# Reshaping a nanobody against arginyl-tRNA synthetase

A phenylalanine sits on a strand of the target, an arginyl-tRNA synthetase from Flavobacteriales, near a helix bearing a lysine and an arginine. The starting nanobody reaches this site with all three CDR loops.

Target: MIKNLSYNSKKINALLLELAGRPFSFIERLKLGGIGSNKLVIADASKEIVELLRLDNNVNYCNIEIRKNGLIIRFRSLLETYGLIIPYYKLIIYKGESNIYSLYKDTSYIKFFVDNKSTSLFMKKIIRLKTDYLNKTGLN

Starting nanobody: EVQLQASGGGLVQAGGSLRLSCAASRSTESPFLMGWYRQAPGKQRELVASITINGYTNYPDSVKGRFAISRDNAENTVYLQMNSLKPEDTAVYYCNTHYGGDQEFWGQGTQVTVSS

A model of the two together, with the target as the first chain:
């Protein structure tokens, strides 16, 4: 399920907190070495996301924010920002053929190119956070 | 439904060039992602090049600098220019398109053979 995140609202913020948890504190962000990905070029996505992306004539980018209990993938469509919010217990990660990763929540997904070491390390950070979360909560 | 026809394969000497093309017929919209894959006998199929609807290209290191993918969105056609060909490039080359979600289509393939 994708959500329009363009406007700060109490309802949207409550949903982000429920699904992905609180943002990391300043100290936690330092220990993690950052909590946001670089701009990622979108290669493909589930149908509802592709239909939003087709509305723009420029390269389609997304960014990933990690949180305590999940992550948020943000992308633009026209002048608005949308998000796919994925709790770690629902997150499925596939590393496809060279340079492509896919992140799934149920039938919704975004595939993107990973073509540098910084982004590759960020993907490993996501995998570790998912594993740690599942181990602590017993949901693995 | 969308049908893909690939052409342009053949026999070429090492160091030579070939240009593959693949047209998506019966398509009512431009594919979001188009790509070329190859499969040599006894090996797994591998990505050779991909191009997004807005022109972003991606290549594995094995072909980067030698192969160039391009697309014509008006004709729903994808091309692969293959230069400086090596015998290890010998394979069946398949084109593929993605329209989002599980809407994916494959061509029949075209043989490329590079002699030493």
């Amino acid at each position: 399920m994708i959500k329009n995140l363009s406007y700060n609202s109490k309802k949207i913020n409550a949903l982000l907190l429920e699904l992905a948890g609180r943002p990391f504190s300043f100290i936690e962000r330092l220990k993690l070495g950052g909590i946001g990905s670089n701009k990622l070029v979108i290669a493909d996505a589930s149908k509802e996301i592709v239909e939003l992306l087709r509305l723009d004539n420029n390269v389609n980018y997304c960014n990933i924010e990690i949180r305590k209990n999940g992550l948020i993938i943000r992308f633009r469509s026209l002048l608005e920002t949308y998000g796919l919010i994925i709790p770690y217990y629902k997150l499925i990660i596939y590393k496809g053929e060279s340079n492509i990763y896919s992140l799934y929540k149920d039938t919704s997904y975004i595939k993107f190119f990973v073509d540098n070491k910084s982004t590759s390390l960020f993907m490993k950070k996501i995998i570790r956070l998912k594993t740690d979360y599942l181990n602590k909560t017993g949901l693995n | 439904e969308v049908q893909l026809q690939a052409s342009g394969g053949g026999l070429v000497q090492a160091g030579g060039s070939l240009r593959l093309s693949c047209a998506a017929s019966r398509s009512t919209e431009s594919p979001f992602l188009m790509g070329w894959y190859r499969q040599a006998p006894g090996k797994q199929r591998e990505l050779v090049a991909s191009i997004t609807i807005n022109g972003y290209t991606n290549y594995p290191d094995s072909v980067k600098g030698r192969f160039a993918i391009s697309r014509d969105n008006a004709e729903n056609t994808v091309y692969l220019q293959m230069n400086s060909l090596k015998p290890e490039d010998t394979a069946v080359y398949y084109c593929n398109t993605h329209y989002g979600g599980d809407q994916e289509f494959w061509g029949q393939g075209t043989q490329v053979t590079v002699s030493s």

All structures and outcomes here are computed, so every change in binding is a prediction rather than a measurement. Numbering runs sequentially along each chain, not by an antibody scheme. Replacements are always in the nanobody, and each mutant is compared with the parent, the best design so far, which changes only when stated.

## 1. I53W/T57A

What does a tryptophan in CDR2 do alongside a nearby alanine? The predicted effect is negative. Ile53 only grazes the target's Arg54, whereas Trp53 packs against Arg54 and Asp56 and hydrogen-bonds to Asn60. Position 57 makes no steady contact either way. The binder's Asn54 loses its packing on the target's Asn57, perhaps displaced by the bulk.

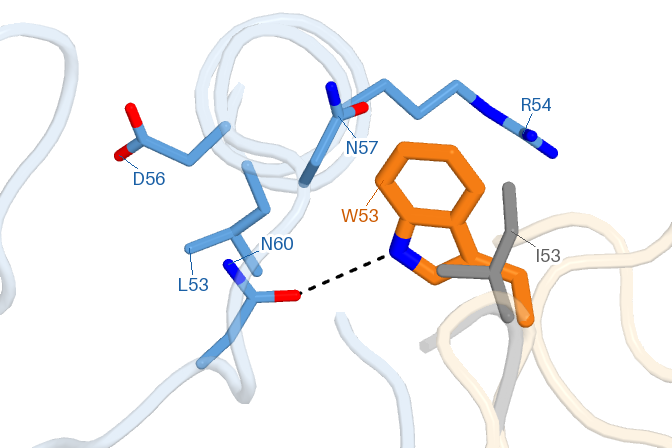
I53W near the target's Arg54, Asp56 and Asn60, with the old side chain gray, the new orange and target residues blue. Throughout, dashed lines are the polar contacts of just the one model drawn; only those that persist from model to model count as bonds in the text.

## 2. N54G

Does CDR2 need this asparagine? The predicted effect of removing it is neutral. Asn54 packs on the target's Asn57 and Asn58 and hydrogen-bonds to Asn60 and the Asn58 backbone; glycine hardly reaches that loop. The binder's Phe32 gains packing on Asn60, which may compensate.

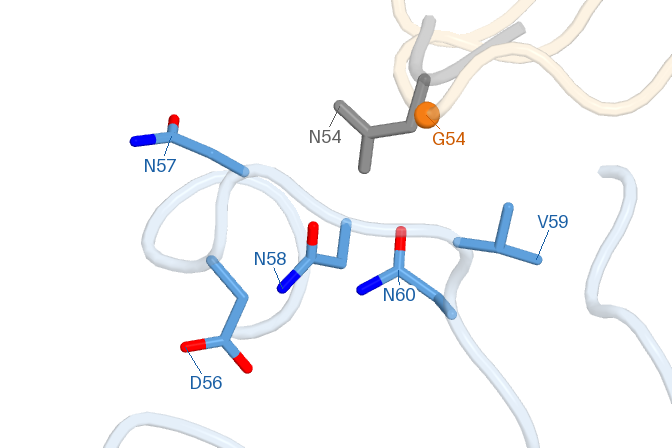
N54G beside the target's Asn57, Asn58 and Asn60.

## 3. E29Y

Can a ring stand in for a charge in CDR1? This mutant's predicted effect is negative. Glu29 forms salt bridges with the target's Lys47 and Arg54, while tyrosine keeps only the packing on Arg54. Those bridges apparently outweigh any repulsion from the target's nearby Glu51.

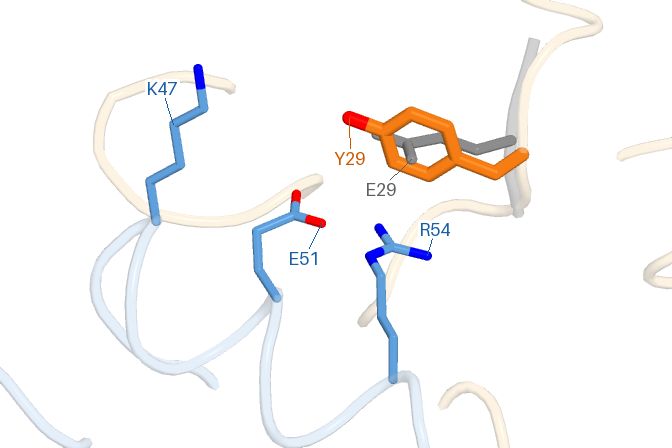
E29Y with the target's Lys47, Glu51 and Arg54.

## 4. S30K/G100E

What follows from adding charges to CDR1 and CDR3? The predicted effect is strongly negative, and no reliable pose emerges. In the parent, the Ser30 backbone hydrogen-bonds to the target's Arg54, and Gly100 lies lightly against target residues 44 to 47. Lysine might be repelled, or glutamate might not fit.

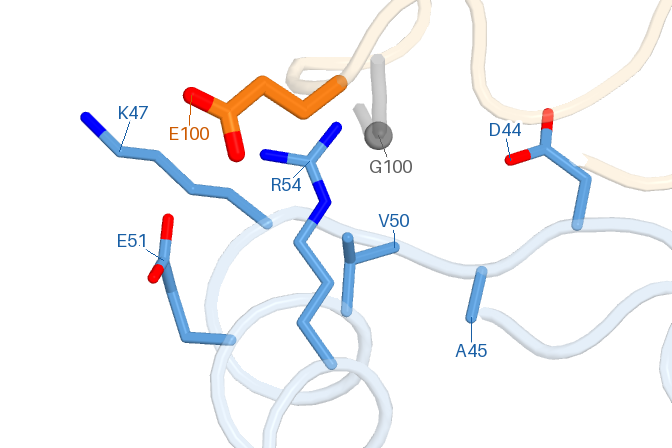
G100E near the target's Asp44, Ala45 and Lys47.

## 5. T52I/G100K

And lysine at that CDR3 position, with isoleucine in CDR2? Again the predicted effect is strongly negative, leaving the pose uncertain. Thr52 normally packs on the target's Phe113. Both charges at position 100 accompany large losses, hinting at a problem of size, though neither is tested alone.

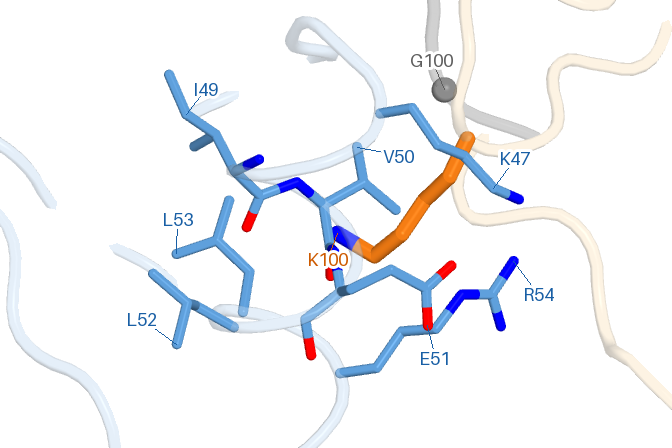
G100K, overlaid on the parent's pose, near the target's Lys47, Val50 and Arg54.

## 6. L33H

How does a more polar residue fare here in CDR1? Its predicted effect is negative. Leu33 brushes the target's Ala43; histidine brushes Ala43 and Phe113, and the binder's Gln103 gains packing on Lys47. These contacts do not explain the loss.

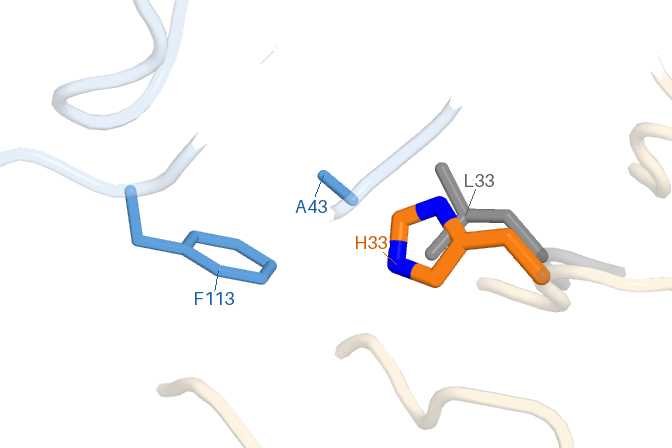
L33H with the target's Ala43 and Phe113.

## 7. Y59F

Does this CDR2 hydroxyl matter? The predicted effect is essentially nil, consistent with neither ring making steady contact with the target.

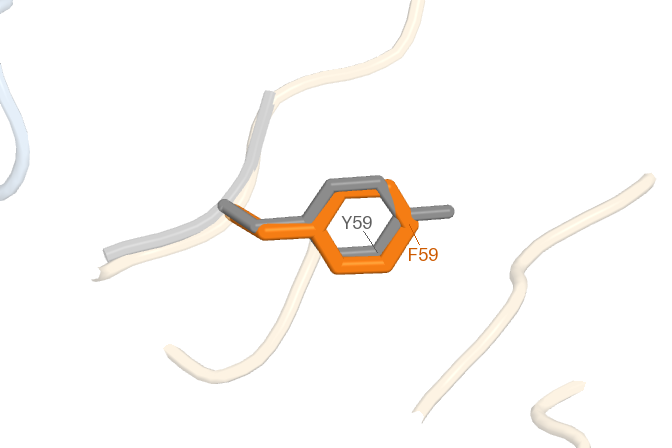
Y59F, with no target residue close enough to draw.

## 8. E29Y/F32W

What if the CDR1 tyrosine returns with a tryptophan? The predicted effect is strongly negative, with no trustworthy pose. Phe32 ordinarily packs against the target's Ala43, Asp44, Val50 and Leu53. E29Y alone costs less, suggesting that tryptophan overfills this largely hydrophobic patch.

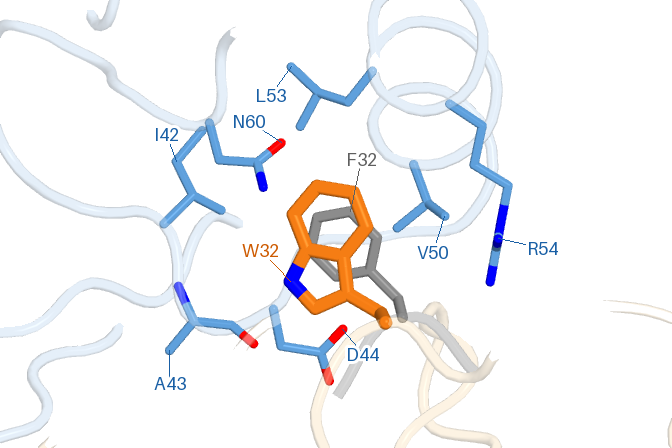
F32W among the target's Ala43, Asp44, Val50 and Leu53.

## 9. F32I/Y56H

What about smaller side chains in CDR1 and CDR2? Together they have a negative predicted effect. Ile32 still touches the target's Asp44 and Val50 but misses Ala43 and Leu53. His56 keeps tyrosine's packing on the target's Val41 and Phe113 but loses its hydrogen bond to Asp115. Either shortfall could be responsible.

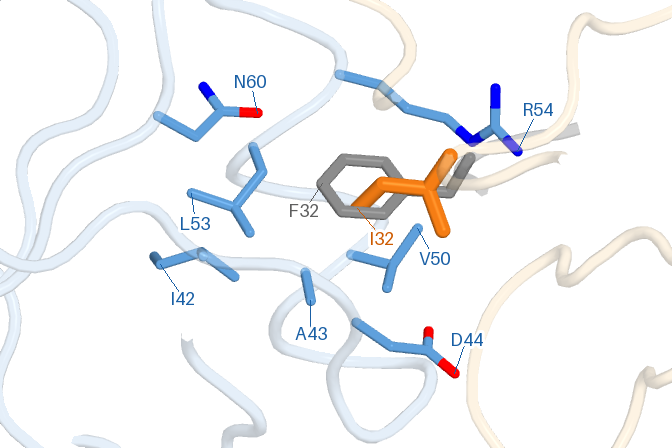
F32I facing the target's Ala43, Asp44, Val50 and Leu53.

## 10. G100V

How does CDR3 take a modest, uncharged side chain? The predicted effect is strongly negative, and the complex cannot be modelled confidently. This isolates Gly100, which skims the target's Asp44, Ala45 and Lys47. Probably there is no room for these side chains, or the loop needs glycine's unusual backbone angles.

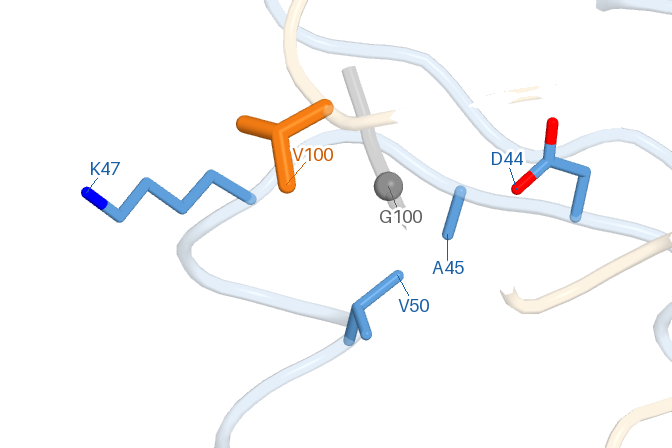
G100V beside the target's Asp44, Ala45, Lys47 and Val50.

## 11. N58Y

What does another ring do in CDR2? The predicted effect is positive, and this mutant becomes the parent. The binder's Asn58 packs only on the target's Phe113. Tyrosine keeps that contact, packs on Ser98, and hydrogen-bonds to Asn99 and the Ser98 backbone. Its longer reach seems to engage an underused surface.

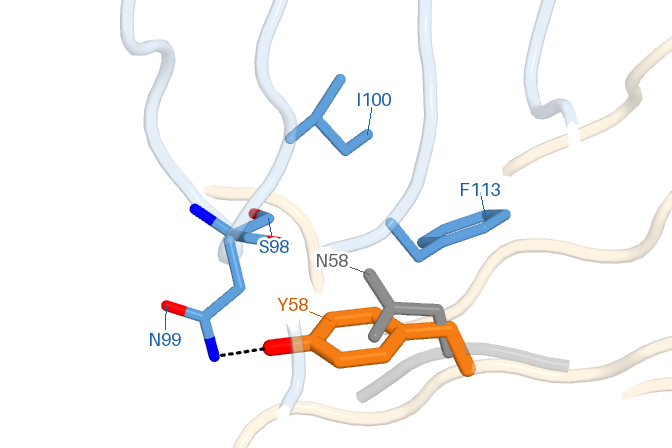
N58Y with the target's Ser98, Asn99 and Phe113.

## 12. E29V/Q103K

What comes of removing an acid from CDR1 and adding a base to CDR3? A negative predicted effect. Val29 packs on the target's Arg54 but forms no salt bridges. Gln103 hydrogen-bonds to the target's Lys47, whereas lysine brings a like charge close to it. Both replacements plausibly suit this positive patch poorly.

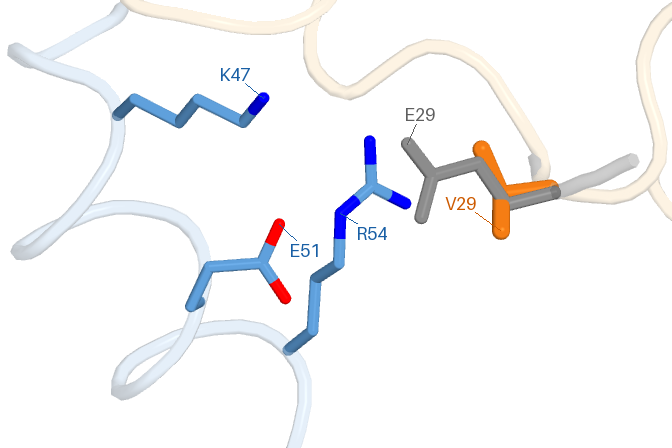
E29V with the target's Lys47, Glu51 and Arg54.

## 13. F32Y/S50H

Is there room for a hydroxyl in CDR1 and a histidine in CDR2? The predicted effect is strongly negative. Tyr32 keeps most of phenylalanine's packing and hydrogen-bonds to the target's Asn60. Where Ser50 grazes the target's Phe113, histidine packs on it and Ile100. However, the binder's Tyr56 loses the target's Asp115 and Tyr58 loses Ser98, suggesting that added bulk shifts CDR2.

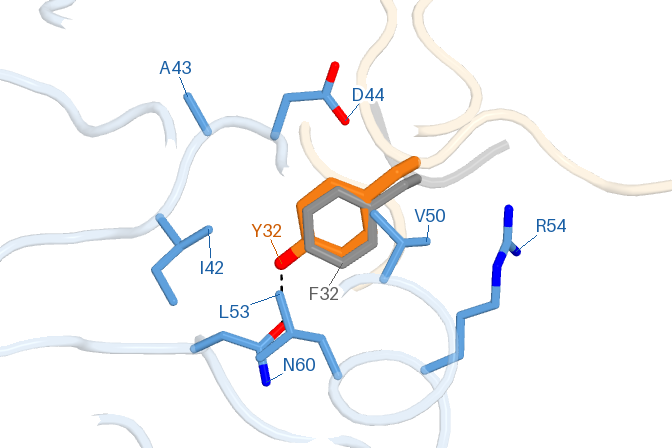
F32Y among the target's Ile42, Val50, Leu53 and Asn60.

## 14. Y56L/G101Q

How do leucine in CDR2 and glutamine in CDR3 fare? Their predicted effect is strongly negative. Leu56 gives up the target's Val41, Val59, Phe113 and Asp115, touching Tyr61 instead. Gln101 keeps glycine's backbone bond to the target's Ala45, trades the one to Tyr109 for Asp44, and presses on Lys47. The binder's Glu29 loses its Lys47 salt bridge, so the disruption seems to spread.

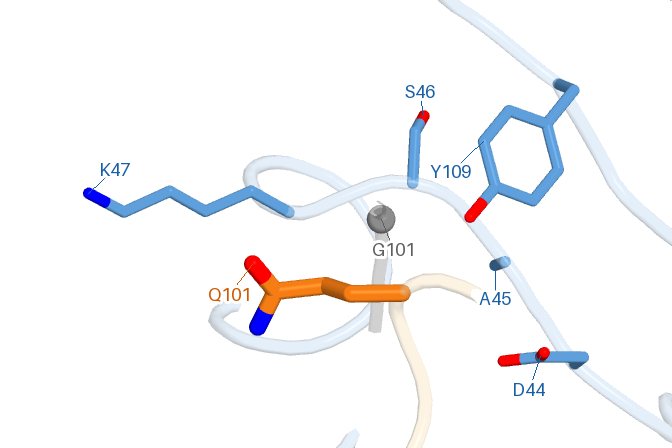
G101Q near the target's Asp44, Ala45, Lys47 and Tyr109.

## 15. E29D

Is charge alone enough in CDR1? With aspartate, the predicted effect is negative. One carbon shorter, it loses both salt bridges and scarcely reaches the target's Arg54. The binder's Tyr99 also loses its backbone bond to Lys47. Length appears to matter as well as charge.

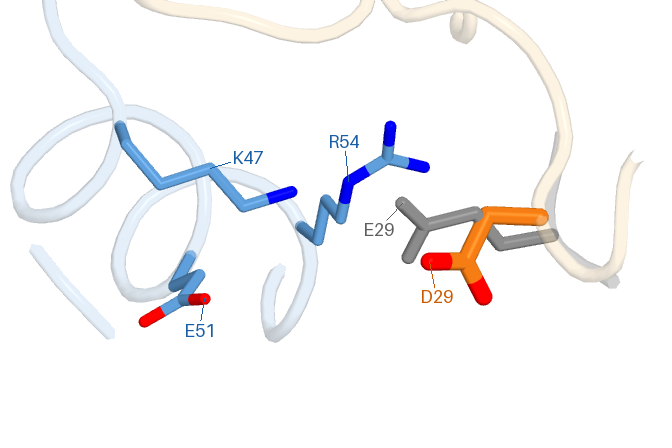
E29D with the target's Lys47, Glu51 and Arg54.

## 16. I53L/Y58F

What happens when CDR2 takes a leucine and sheds a hydroxyl? The predicted effect is positive, and both replacements pass into the parent. Leu53, like isoleucine, only grazes the target's Arg54. Phe58 gives up tyrosine's hydrogen bonds and packs on the target's Asn99, Phe113 and Asp115. The binder's Gly100 and Asp102 gain backbone bonds to the target's Asp44 and Tyr109, respectively. The ring may matter more than its hydroxyl, though neither replacement can be credited alone.

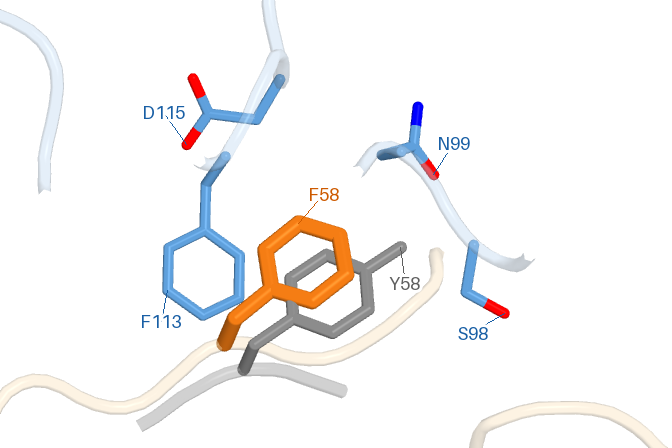
Y58F with the target's Ser98, Asn99, Phe113 and Asp115.

## 17. G101S

What does a small serine do in CDR3? Its predicted effect is strongly negative. Ser101 keeps glycine's backbone bonds to the target's Ala45 and Tyr109 and adds contacts with Lys47. But the binder's His98 loses both its hydrogen bond and its packing with the target's Asp44. A side chain here probably nudges the loop out of place, at a cost that new contacts do not repay.

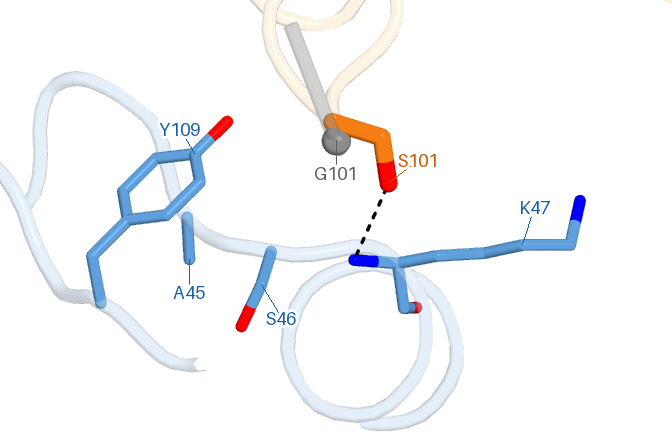
G101S beside the target's Ala45, Lys47 and Tyr109.

## What this target wants

The best design carries I53L/N58F. It is predicted to bind far better than the start, with a confidently modelled interface.

Final nanobody: EVQLQASGGGLVQAGGSLRLSCAASRSTESPFLMGWYRQAPGKQRELVASITLNGYTFYPDSVKGRFAISRDNAENTVYLQMNSLKPEDTAVYYCNTHYGGDQEFWGQGTQVTVSS

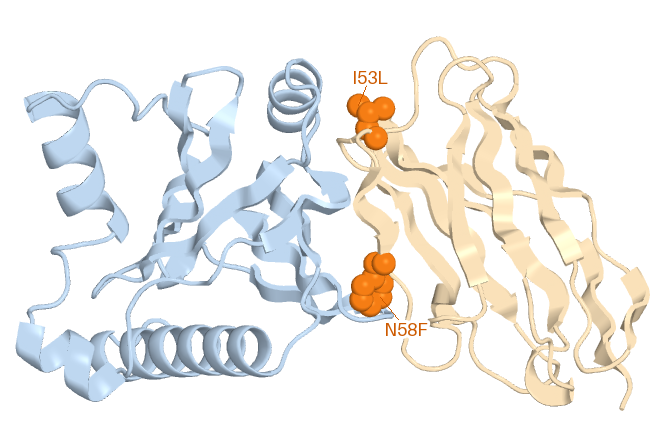
The final complex, target pale blue and nanobody pale orange, with side chains that differ from the start as orange spheres.

In CDR1, the predictions favor glutamate at 29, long enough to bridge the target's Lys47 and Arg54, and phenylalanine at 32 against the target's Val50 and Leu53. In CDR2, they favor an aromatic ring at 58 on the target's Phe113, beside a Tyr56 that reaches Asp115. In CDR3, they favor glycines at 100 and 101, letting the backbone lie close to the target while His98 holds Asp44. The evidence for positions 32 and 56 comes only from paired replacements.

The predictions argue against side chains on those glycines, a shorter or uncharged residue at 29, histidine at 33 and, less certainly, positive charge near the target's Lys47. Extra contacts are a poor guide when they displace existing ones.